# A minibinder for the UTRA domain-containing protein of Aureibacillus halotolerans

The target is the UTRA domain-containing protein from Aureibacillus halotolerans.

Target sequence: MAGSHQLCNASVADAIELQEKDSVVVLHRLRTGNREPVVFSVNYFPLELIKDPHLFDAFTGSLLGFIERHLQTSIVFADTEITVPNAQDPFLSRLFASPSLPIMLLQQVHDNAFNTPLFYSLDYVRNDIFTFHLRRSRG

Starting binder sequence: MIYLRVTFKASSEEDAREFMDAAADLLEDLFPGASAEVEAESDDGRYRYRVDVTADNGRTPPPALRPNASRRRR

In silico complex, binder last:
Amino acid sequence: MAGSHQLCNASVADAIELQEKDSVVVLHRLRTGNREPVVFSVNYFPLELIKDPHLFDAFTGSLLGFIERHLQTSIVFADTEITVPNAQDPFLSRLFASPSLPIMLLQQVHDNAFNTPLFYSLDYVRNDIFTFHLRRSRG
Amino acid sequence: MIYLRVTFKASSEEDAREFMDAAADLLEDLFPGASAEVEAESDDGRYRYRVDVTADNGRTPPPALRPNASRRRR
Repeated sequence: MAGSHQLCNASVADAIELQEKDSVVVLHRLRTGNREPVVFSVNYFPLELIKDPHLFDAFTGSLLGFIERHLQTSIVFADTEITVPNAQDPFLSRLFASPSLPIMLLQQVHDNAFNTPLFYSLDYVRNDIFTFHLRRSRG
Repeated sequence: MIYLRVTFKASSEEDAREFMDAAADLLEDLFPGASAEVEAESDDGRYRYRVDVTADNGRTPPPALRPNASRRRR
């Protein structure tokens, strides 16, 4: 899937320390199963950081590894919000045919070791298919 | 220590492979820098994925799940 050049909205700008209407490259990744969308991901990269709006034309494999090699930096932190998408979310209505499907939204900012945001991710996940289990210890 | 696991059920081997690939991609995006293992268990043609996320706090991570299905995959 190729990336597309866009101007970022206020939400994206706030997430990765850009100004509204700064240029970003947007990469969509769709995963299907049983001929239906099961995971859909939207990734926003500052164009000023990645320099090449066509960077993803030849992309294969691990996205995180690809970005680390391109930027010559390590992705060390990810701040993740786990939520439910707004009923009016345009990706929800375009990709998931039934409004009754339980969709989780993971919103993530990926940082290097210096807390510089490198890219912002939205992951839409079918929660009727995928279950997340969390075990914590009081250590 | 945070131990995260993602599981699913699939009614066919083809669906299980597709769901496994989707879960693996999601977990790689979700947990940069963490170690992750993906294990599939099949009891009656259904598959379950487990991903172990370990915190760098000096604690020993939980033991890996032992295979208990009639078929193993990596």

All structures and binding outcomes described here are computed predictions, not laboratory measurements.

1. Y3F+V6F appears detrimental to predicted binding. In the starting binder's first strand, Tyr3 pairs its backbone with target Arg135, while Val6 rests against target Phe130 and Phe132. The variant cannot be placed reliably on the target. A ring at position 6 may crowd those phenylalanines, though neither edit is isolated. The starting sequence remains the working design.

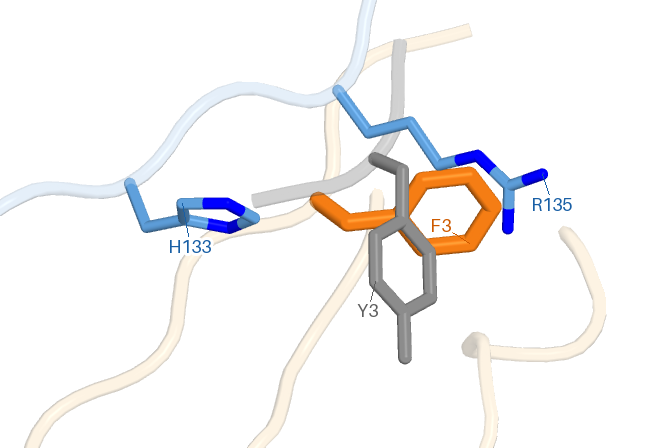
Y3F beside target His133 and Arg135, with the old side chain gray, the new one orange and target residues blue. Throughout, dashed lines are the polar contacts of just the one model drawn; the description keeps to bonds found in a majority of the models.

2. With L4Y+F19A+D29E+L30T in place, the binder is predicted to underperform the working design and is set aside. No dependable binding arrangement emerges. Binder Phe19 had covered target Val38, Ile129 and Phe130, and Leu30 had met target Thr80, Leu106 and Phe132, so shrinking both helix residues plausibly sacrifices hydrophobic contact.

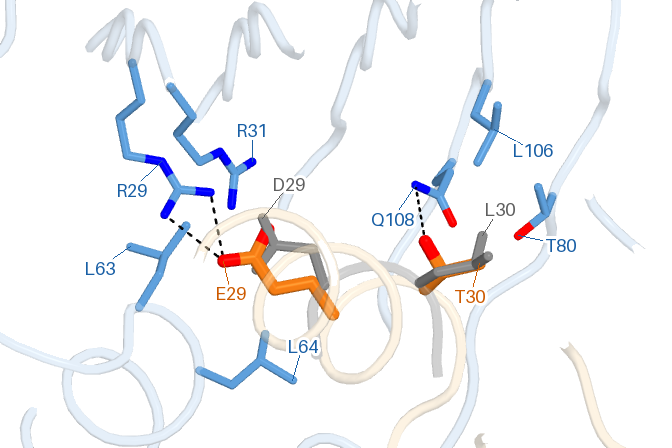
D29E+L30T with target Arg29, Arg31, Thr80, Leu106 and Gln108.

3. Introduced into this binder, E18D+L26S is a predicted setback and is not kept. Binder Glu18 had hydrogen-bonded to the backbone of target Asn34, and Leu26 had lain against target Asp123, Val125 and Phe132. The new contacts are uncertain, but a small polar serine probably replaces that leucine poorly.

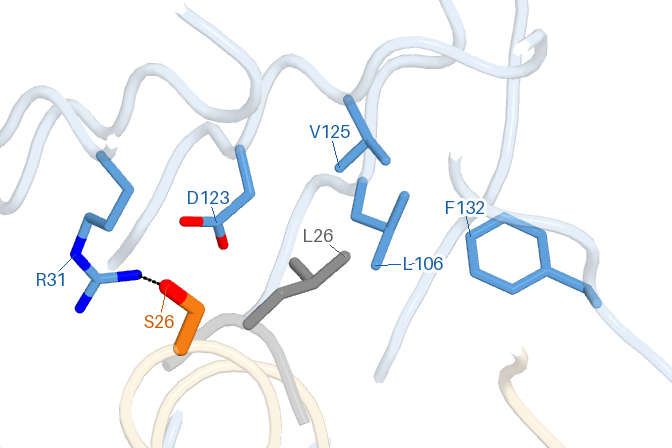
L26S near target Asp123, Val125 and Phe132.

4. Versus the working design, the V6L+F19Y variant is predicted to be the stronger binder, and both edits are carried forward. The partners stay the same: binder Leu6 meets target Phe130 and Phe132, and Tyr19 covers target Gly33, Val38, Ile129 and Phe130. Slightly larger side chains may fill this largely nonpolar patch more closely, although either edit could be responsible.

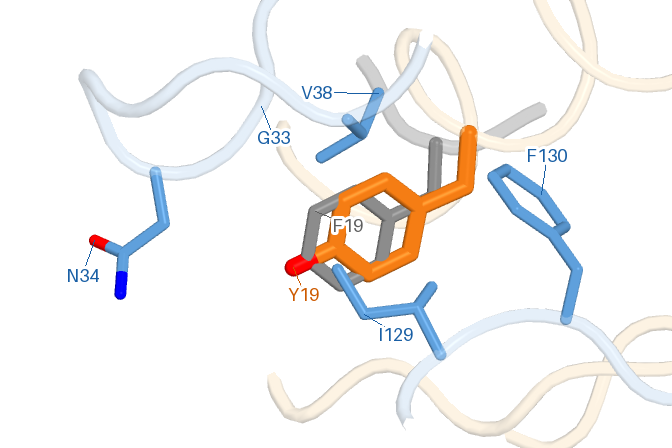
F19Y with target Gly33, Asn34, Val38, Ile129 and Phe130.

5. Y3F+E28A leaves predicted binding about equal, and the working design stands. Binder Phe3 keeps the backbone bond to target Arg135, and position 28 is peripheral before and after. Binder Asp29 trades proximity to target Asp123 for a salt bridge with target Arg29, without net benefit. Tolerance of Y3F here points to V6F as the likelier problem in variant 1.

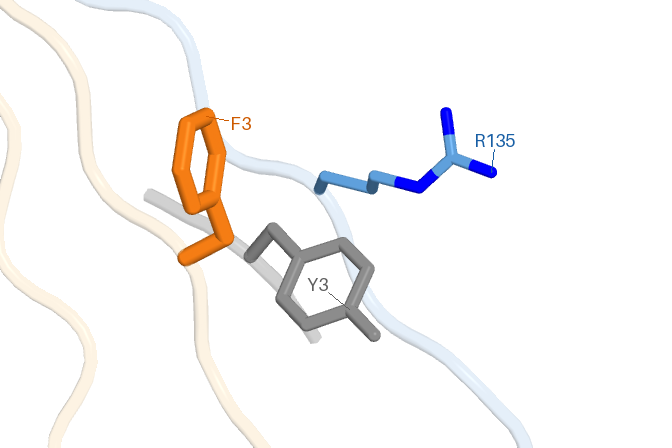
Y3F beside target Arg135.

6. L65Q+R74Q appears inconsequential for predicted binding and is not adopted. Binder loop position 65 goes from grazing target Asp79 to grazing target Asn115, while position 74 has no lasting partner either way. New salt bridges from binder Arg66 to target Asp79 and Asp111 bring no evident advantage.

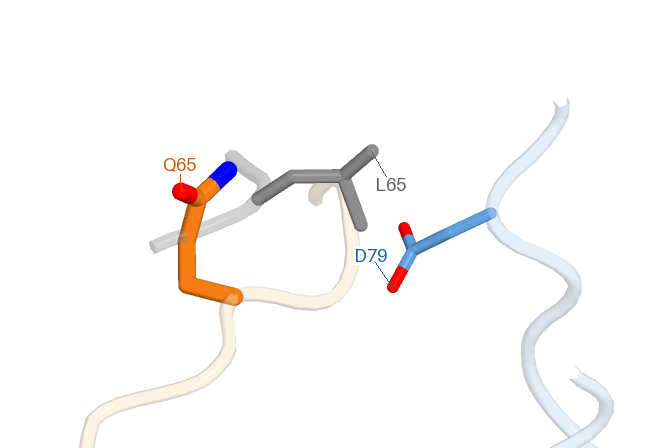
L65Q near target Asp79.

7. With R5H+E28A in place, the binder is expected to roughly match the working design, which is retained. Binder His5 preserves the backbone bond to target His133, as suits a pairing made by main-chain atoms, and also leans against that residue. Binder Asp29 again finds target Arg29, while Asp15 loses its hydrogen bond to target Asn34.

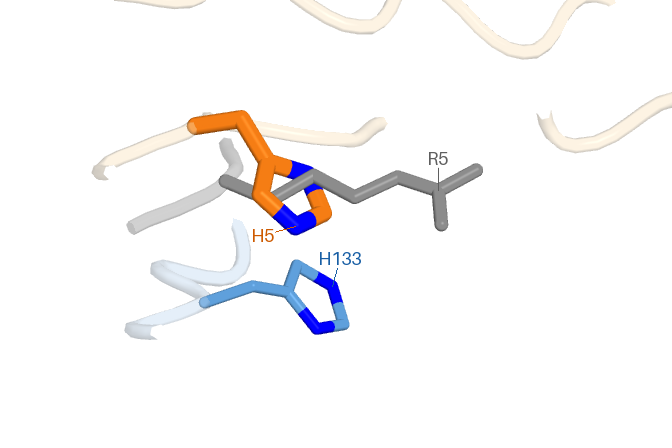
R5H beside target His133.

8. Introduced into this binder, D29S+L30M is a predicted improvement and joins the working design. Binder Asp29 had sat near the likewise negative target Asp123. Neutral Ser29 instead hydrogen-bonds to target Gln108 and makes a backbone hydrogen bond with target His110. Binder Met30 touches target Thr80 and Leu106 more lightly than leucine did, and Arg66 gains a salt bridge to target Asp79. Relief of repulsion may contribute, but losing that like-charge contact brought no net gain in variants 5 and 7, so the new bonds or the methionine may also matter.

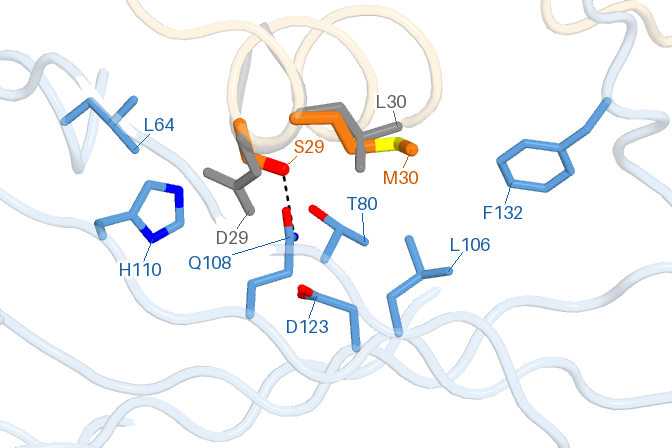
D29S+L30M with target Thr80, Leu106, Gln108, His110 and Asp123.

9. Versus the working design, the A23R+P62V variant is predicted to be a far weaker binder and is discarded. Its placement on the target is unresolved. Binder Ala23 had faced target Phe130, whereas Pro62 had no persistent partner. A long charged side chain probably fits badly against that ring, although losing the proline could also alter the binder's loop.

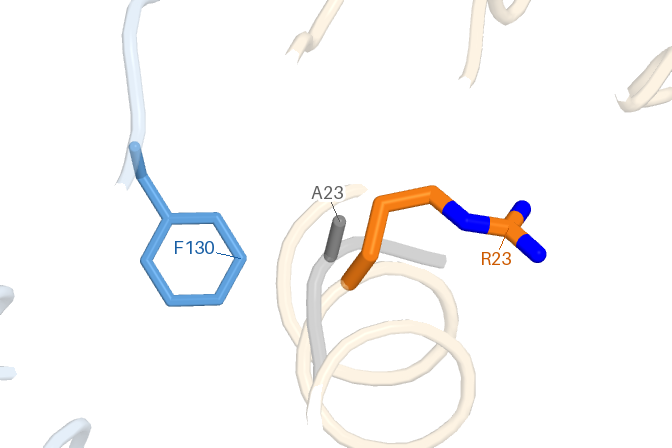
A23R beside target Phe130.

10. Y3L+A22G leaves the binder weaker in the predictions and is dropped. Binder Leu3 maintains the backbone pairing with target Arg135, but Gly22 only skims target Arg31, where alanine had rested. Binder Asp15 and Glu18 also lose close contact with target Asn34 and Gly33, respectively. Glycine may both remove useful surface and loosen the helix.

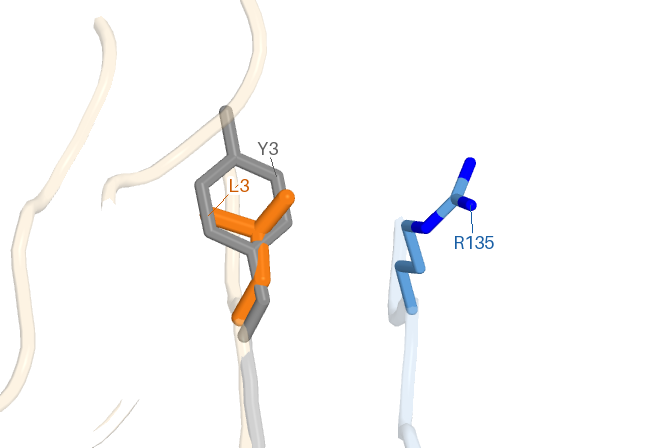
Y3L beside target Arg135.

11. Y3W+E18K appears to make little difference to predicted binding, so the working design is unchanged. Binder Trp3 retains the backbone bond to target Arg135. Binder Lys18 gives up glutamate's hydrogen bond to target Asn34 and merely brushes target Thr32, suggesting that this bond is dispensable.

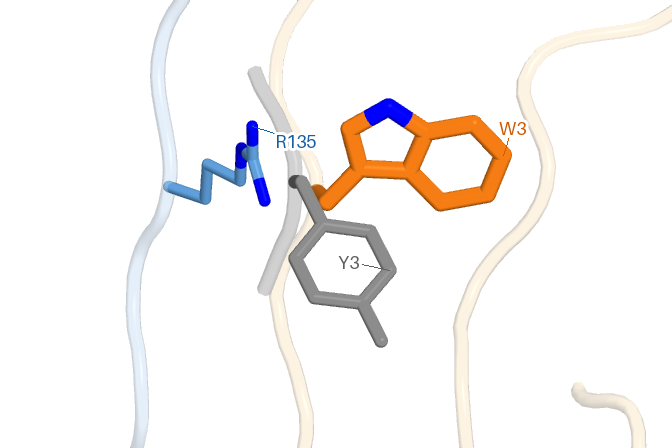
Y3W beside target Arg135.

12. With L4V+M30L in place, the binder is computed to underperform the working design, and neither edit is kept. The shorter Val4 has only slight contact with target Leu134, which Leu4 had engaged. Binder Leu30 sits more firmly than methionine against target Thr80, Leu106 and Phe132, yet the pair fares worse. The cost could lie in the shortened strand residue, the loss of methionine's flexibility, or both.

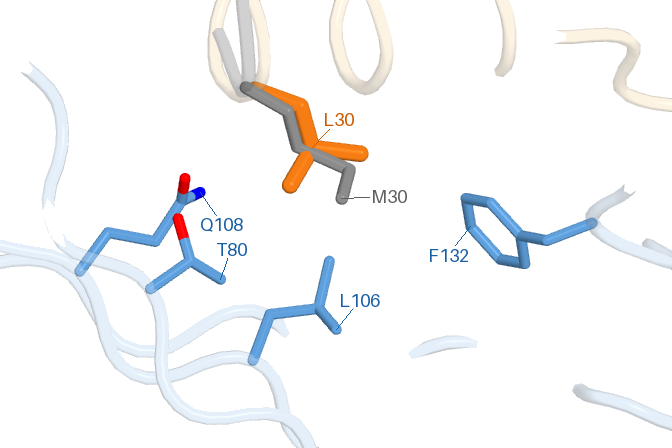
M30L with target Thr80, Leu106, Gln108 and Phe132.

13. Introduced into this binder, A23M+P32G is a large predicted setback and is rejected. Binder Met23 reaches beyond target Phe130 to Val125 and Phe132, while Gly32 abandons proline's contacts with target Ile75, Val76 and Ala78. The binder shifts, separating its Leu26 from target Val39 and Val125 and breaking the bond between its Ser29 and target His110. Added bulk and a lost loop anchor could each displace the helix.

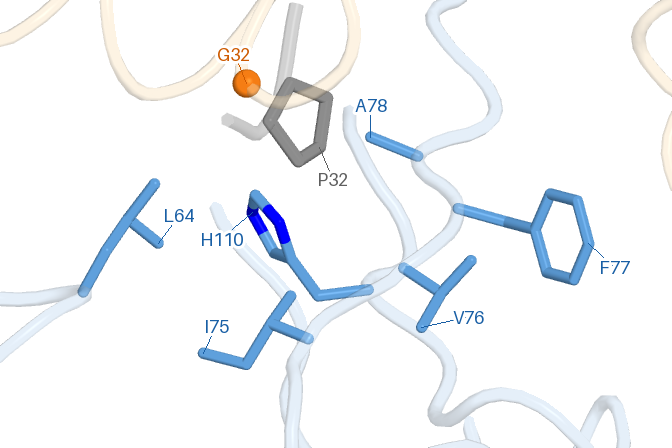
P32G near target Leu64, Ile75, Val76 and Ala78.

14. Versus the working design, the E18L+Y19R+A22V+R72M variant is predicted to bind about equally well and is not adopted. Binder Arg19 still lies against target Ile129 and Phe130 and adds a salt bridge to target Glu36. Binder Val22 extends from target Arg31 to Val39 and Phe130. These gains may offset the lost links from binder Glu18 to target Asn34 and from binder Arg72 to target Asp79.

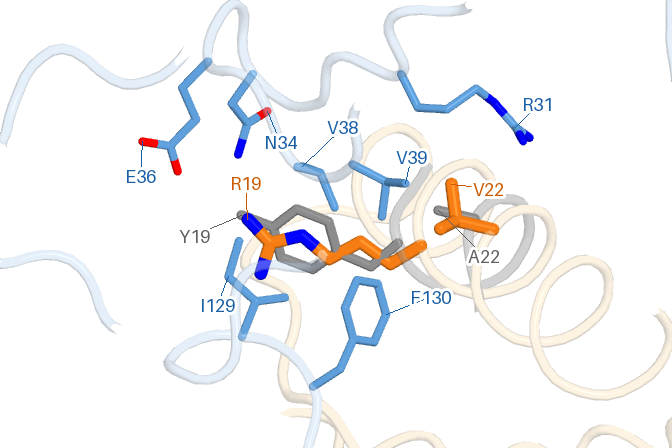
Y19R+A22V with target Arg31, Glu36, Val39, Ile129 and Phe130.

15. K9E+S11P+D15A+A36L leaves the binder stronger by prediction, and all four edits are carried forward. Binder Pro11 meets target Asn34, which serine had not, and Ala15 stays against it without aspartate's hydrogen bond. Binder Tyr19 now reaches it too. Binder Glu9 only grazes target Ile129, and Leu36 has no regular target partner. A closer fit around the target's Asn34 loop is one plausible explanation.

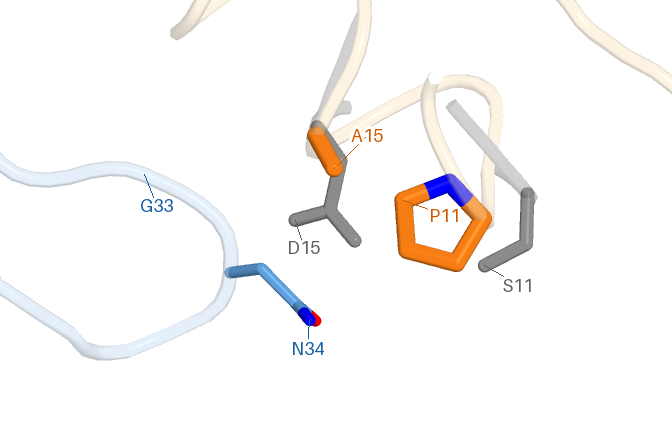
S11P+D15A beside target Gly33 and Asn34.

16. I2E+Y3E+L6R+R72Y appears detrimental to predicted binding and is set aside. The binder moves, and none of the new residues holds a target contact. Binder Leu6 had rested on target Phe130 and Phe132, a poor environment for a buried charge. That mismatch may explain why the strand loosens, with binder Leu4 leaving target Phe132 and Leu134, and binder Arg5 losing its backbone bond to target His133.

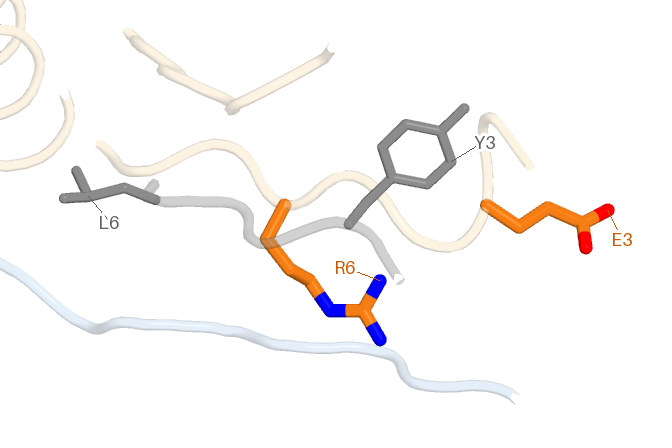
Y3E+L6R, with the old binder superimposed on the new placement and no target residue near enough to draw.

17. With L6Q+T7L+Y19W+S29H in place, the binder is predicted to fall far below the working design, which stays. Binder Leu7 lacks threonine's backbone pairing with target Thr131 and its hydrogen bond to target His133. Binder Gln6 bonds to the backbone of target Thr131, but both it and Trp19 lose target Phe130. Binder His29 gains hydrogen bonds to target Ser121 and Asp123, apparently too little to compensate.

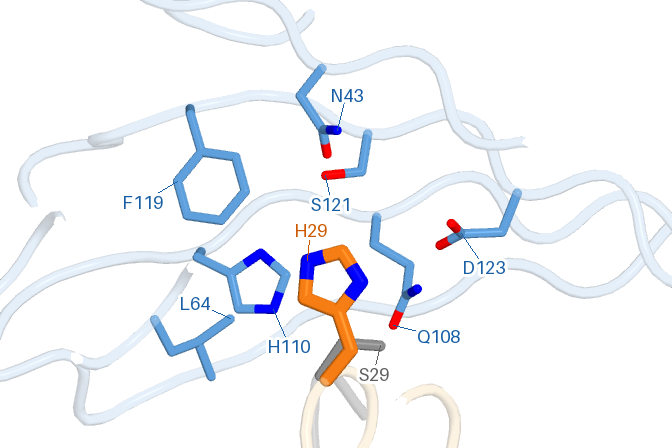
S29H with target Leu64, His110, Phe119, Ser121 and Asp123.

18. Introduced into this binder, L6Y+T7A is a major setback for predicted binding and is discarded. Binder Tyr6 contacts target Phe130 and Thr131 but no longer Phe132, and Ala7 loses threonine's bonds to target Thr131 and His133. Since alanine can form backbone bonds, their loss suggests a displaced strand, perhaps pushed by the neighboring ring.

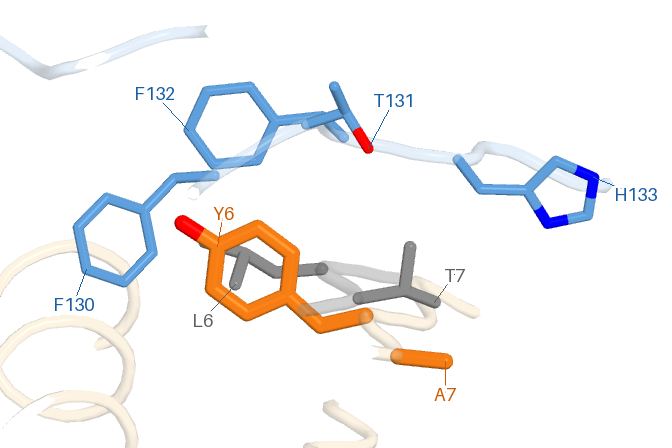
L6Y+T7A with target Phe130, Thr131, Phe132 and His133.

19. Versus the working design, the M20Y+A34K variant is predicted to be a far stronger binder, and both edits are kept. Neither binder helix position 20 nor loop position 34 has a sustained target contact before or after, and binder Pro63 loses contact with target Phe77. The contacts do not explain the gain; an effect on the binder's own fold is one possibility.

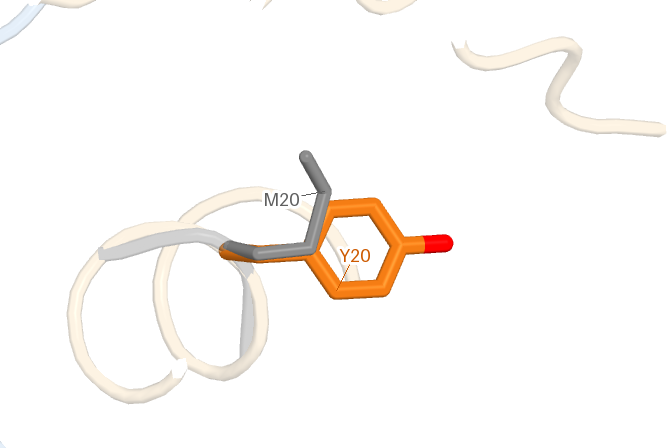
M20Y, with no target residue close enough to draw.

The best design overall is variant 19, which carries V6L+K9E+S11P+D15A+F19Y+M20Y+D29S+L30M+A34K+A36L. Its interface is modelled with confidence, and it is predicted to bind far better than the starting design.

Final binder sequence: MIYLRLTFEAPSEEAAREYYDAAADLLESMFPGKSLEVEAESDDGRYRYRVDVTADNGRTPPPALRPNASRRRR

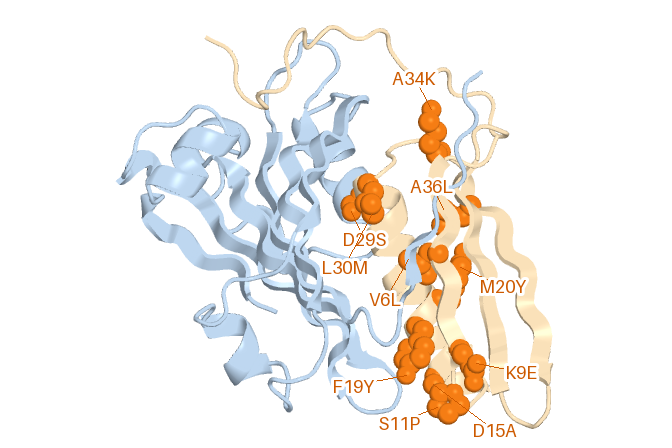
The final complex, with the target pale blue, the binder pale orange and side chains that differ from the start as orange spheres.

The predictions favor a binder that pairs a strand with target Thr131 and His133 and surrounds target Phe130 and Phe132 with nonpolar side chains. Binder positions 5 and 7 supply the backbone pairing, Thr7 adds a further hydrogen bond, and Leu4, Leu6 and Phe8 provide hydrophobic cover. Position 3 is permissive, but position 6 seems to need a moderate aliphatic residue. Every variant with an aromatic, polar or charged residue there fares worse, although always alongside other edits.

Along the binder's helix, the favored pattern is Tyr19, with arginine tolerated in one combination, a small non-glycine residue at 22, alanine at 23, and hydrophobic Leu26 and Met30. Binder Asp25 complements target Arg29 and Arg31, while small, neutral Ser29 suits target Gln108 and His110. At either end, binder Pro11 and Ala15 fit against target Asn34, and binder Pro32 against target Leu64, Ile75 and Ala78. Binder Tyr20 and Lys34 are worth retaining together despite their lack of direct contact.

The predictions argue against disturbing the paired strand, enlarging binder position 23, or trimming the side chains at 19, 26, 30 and 32. Extra salt bridges or hydrogen bonds alone are no reliable sign of stronger predicted binding.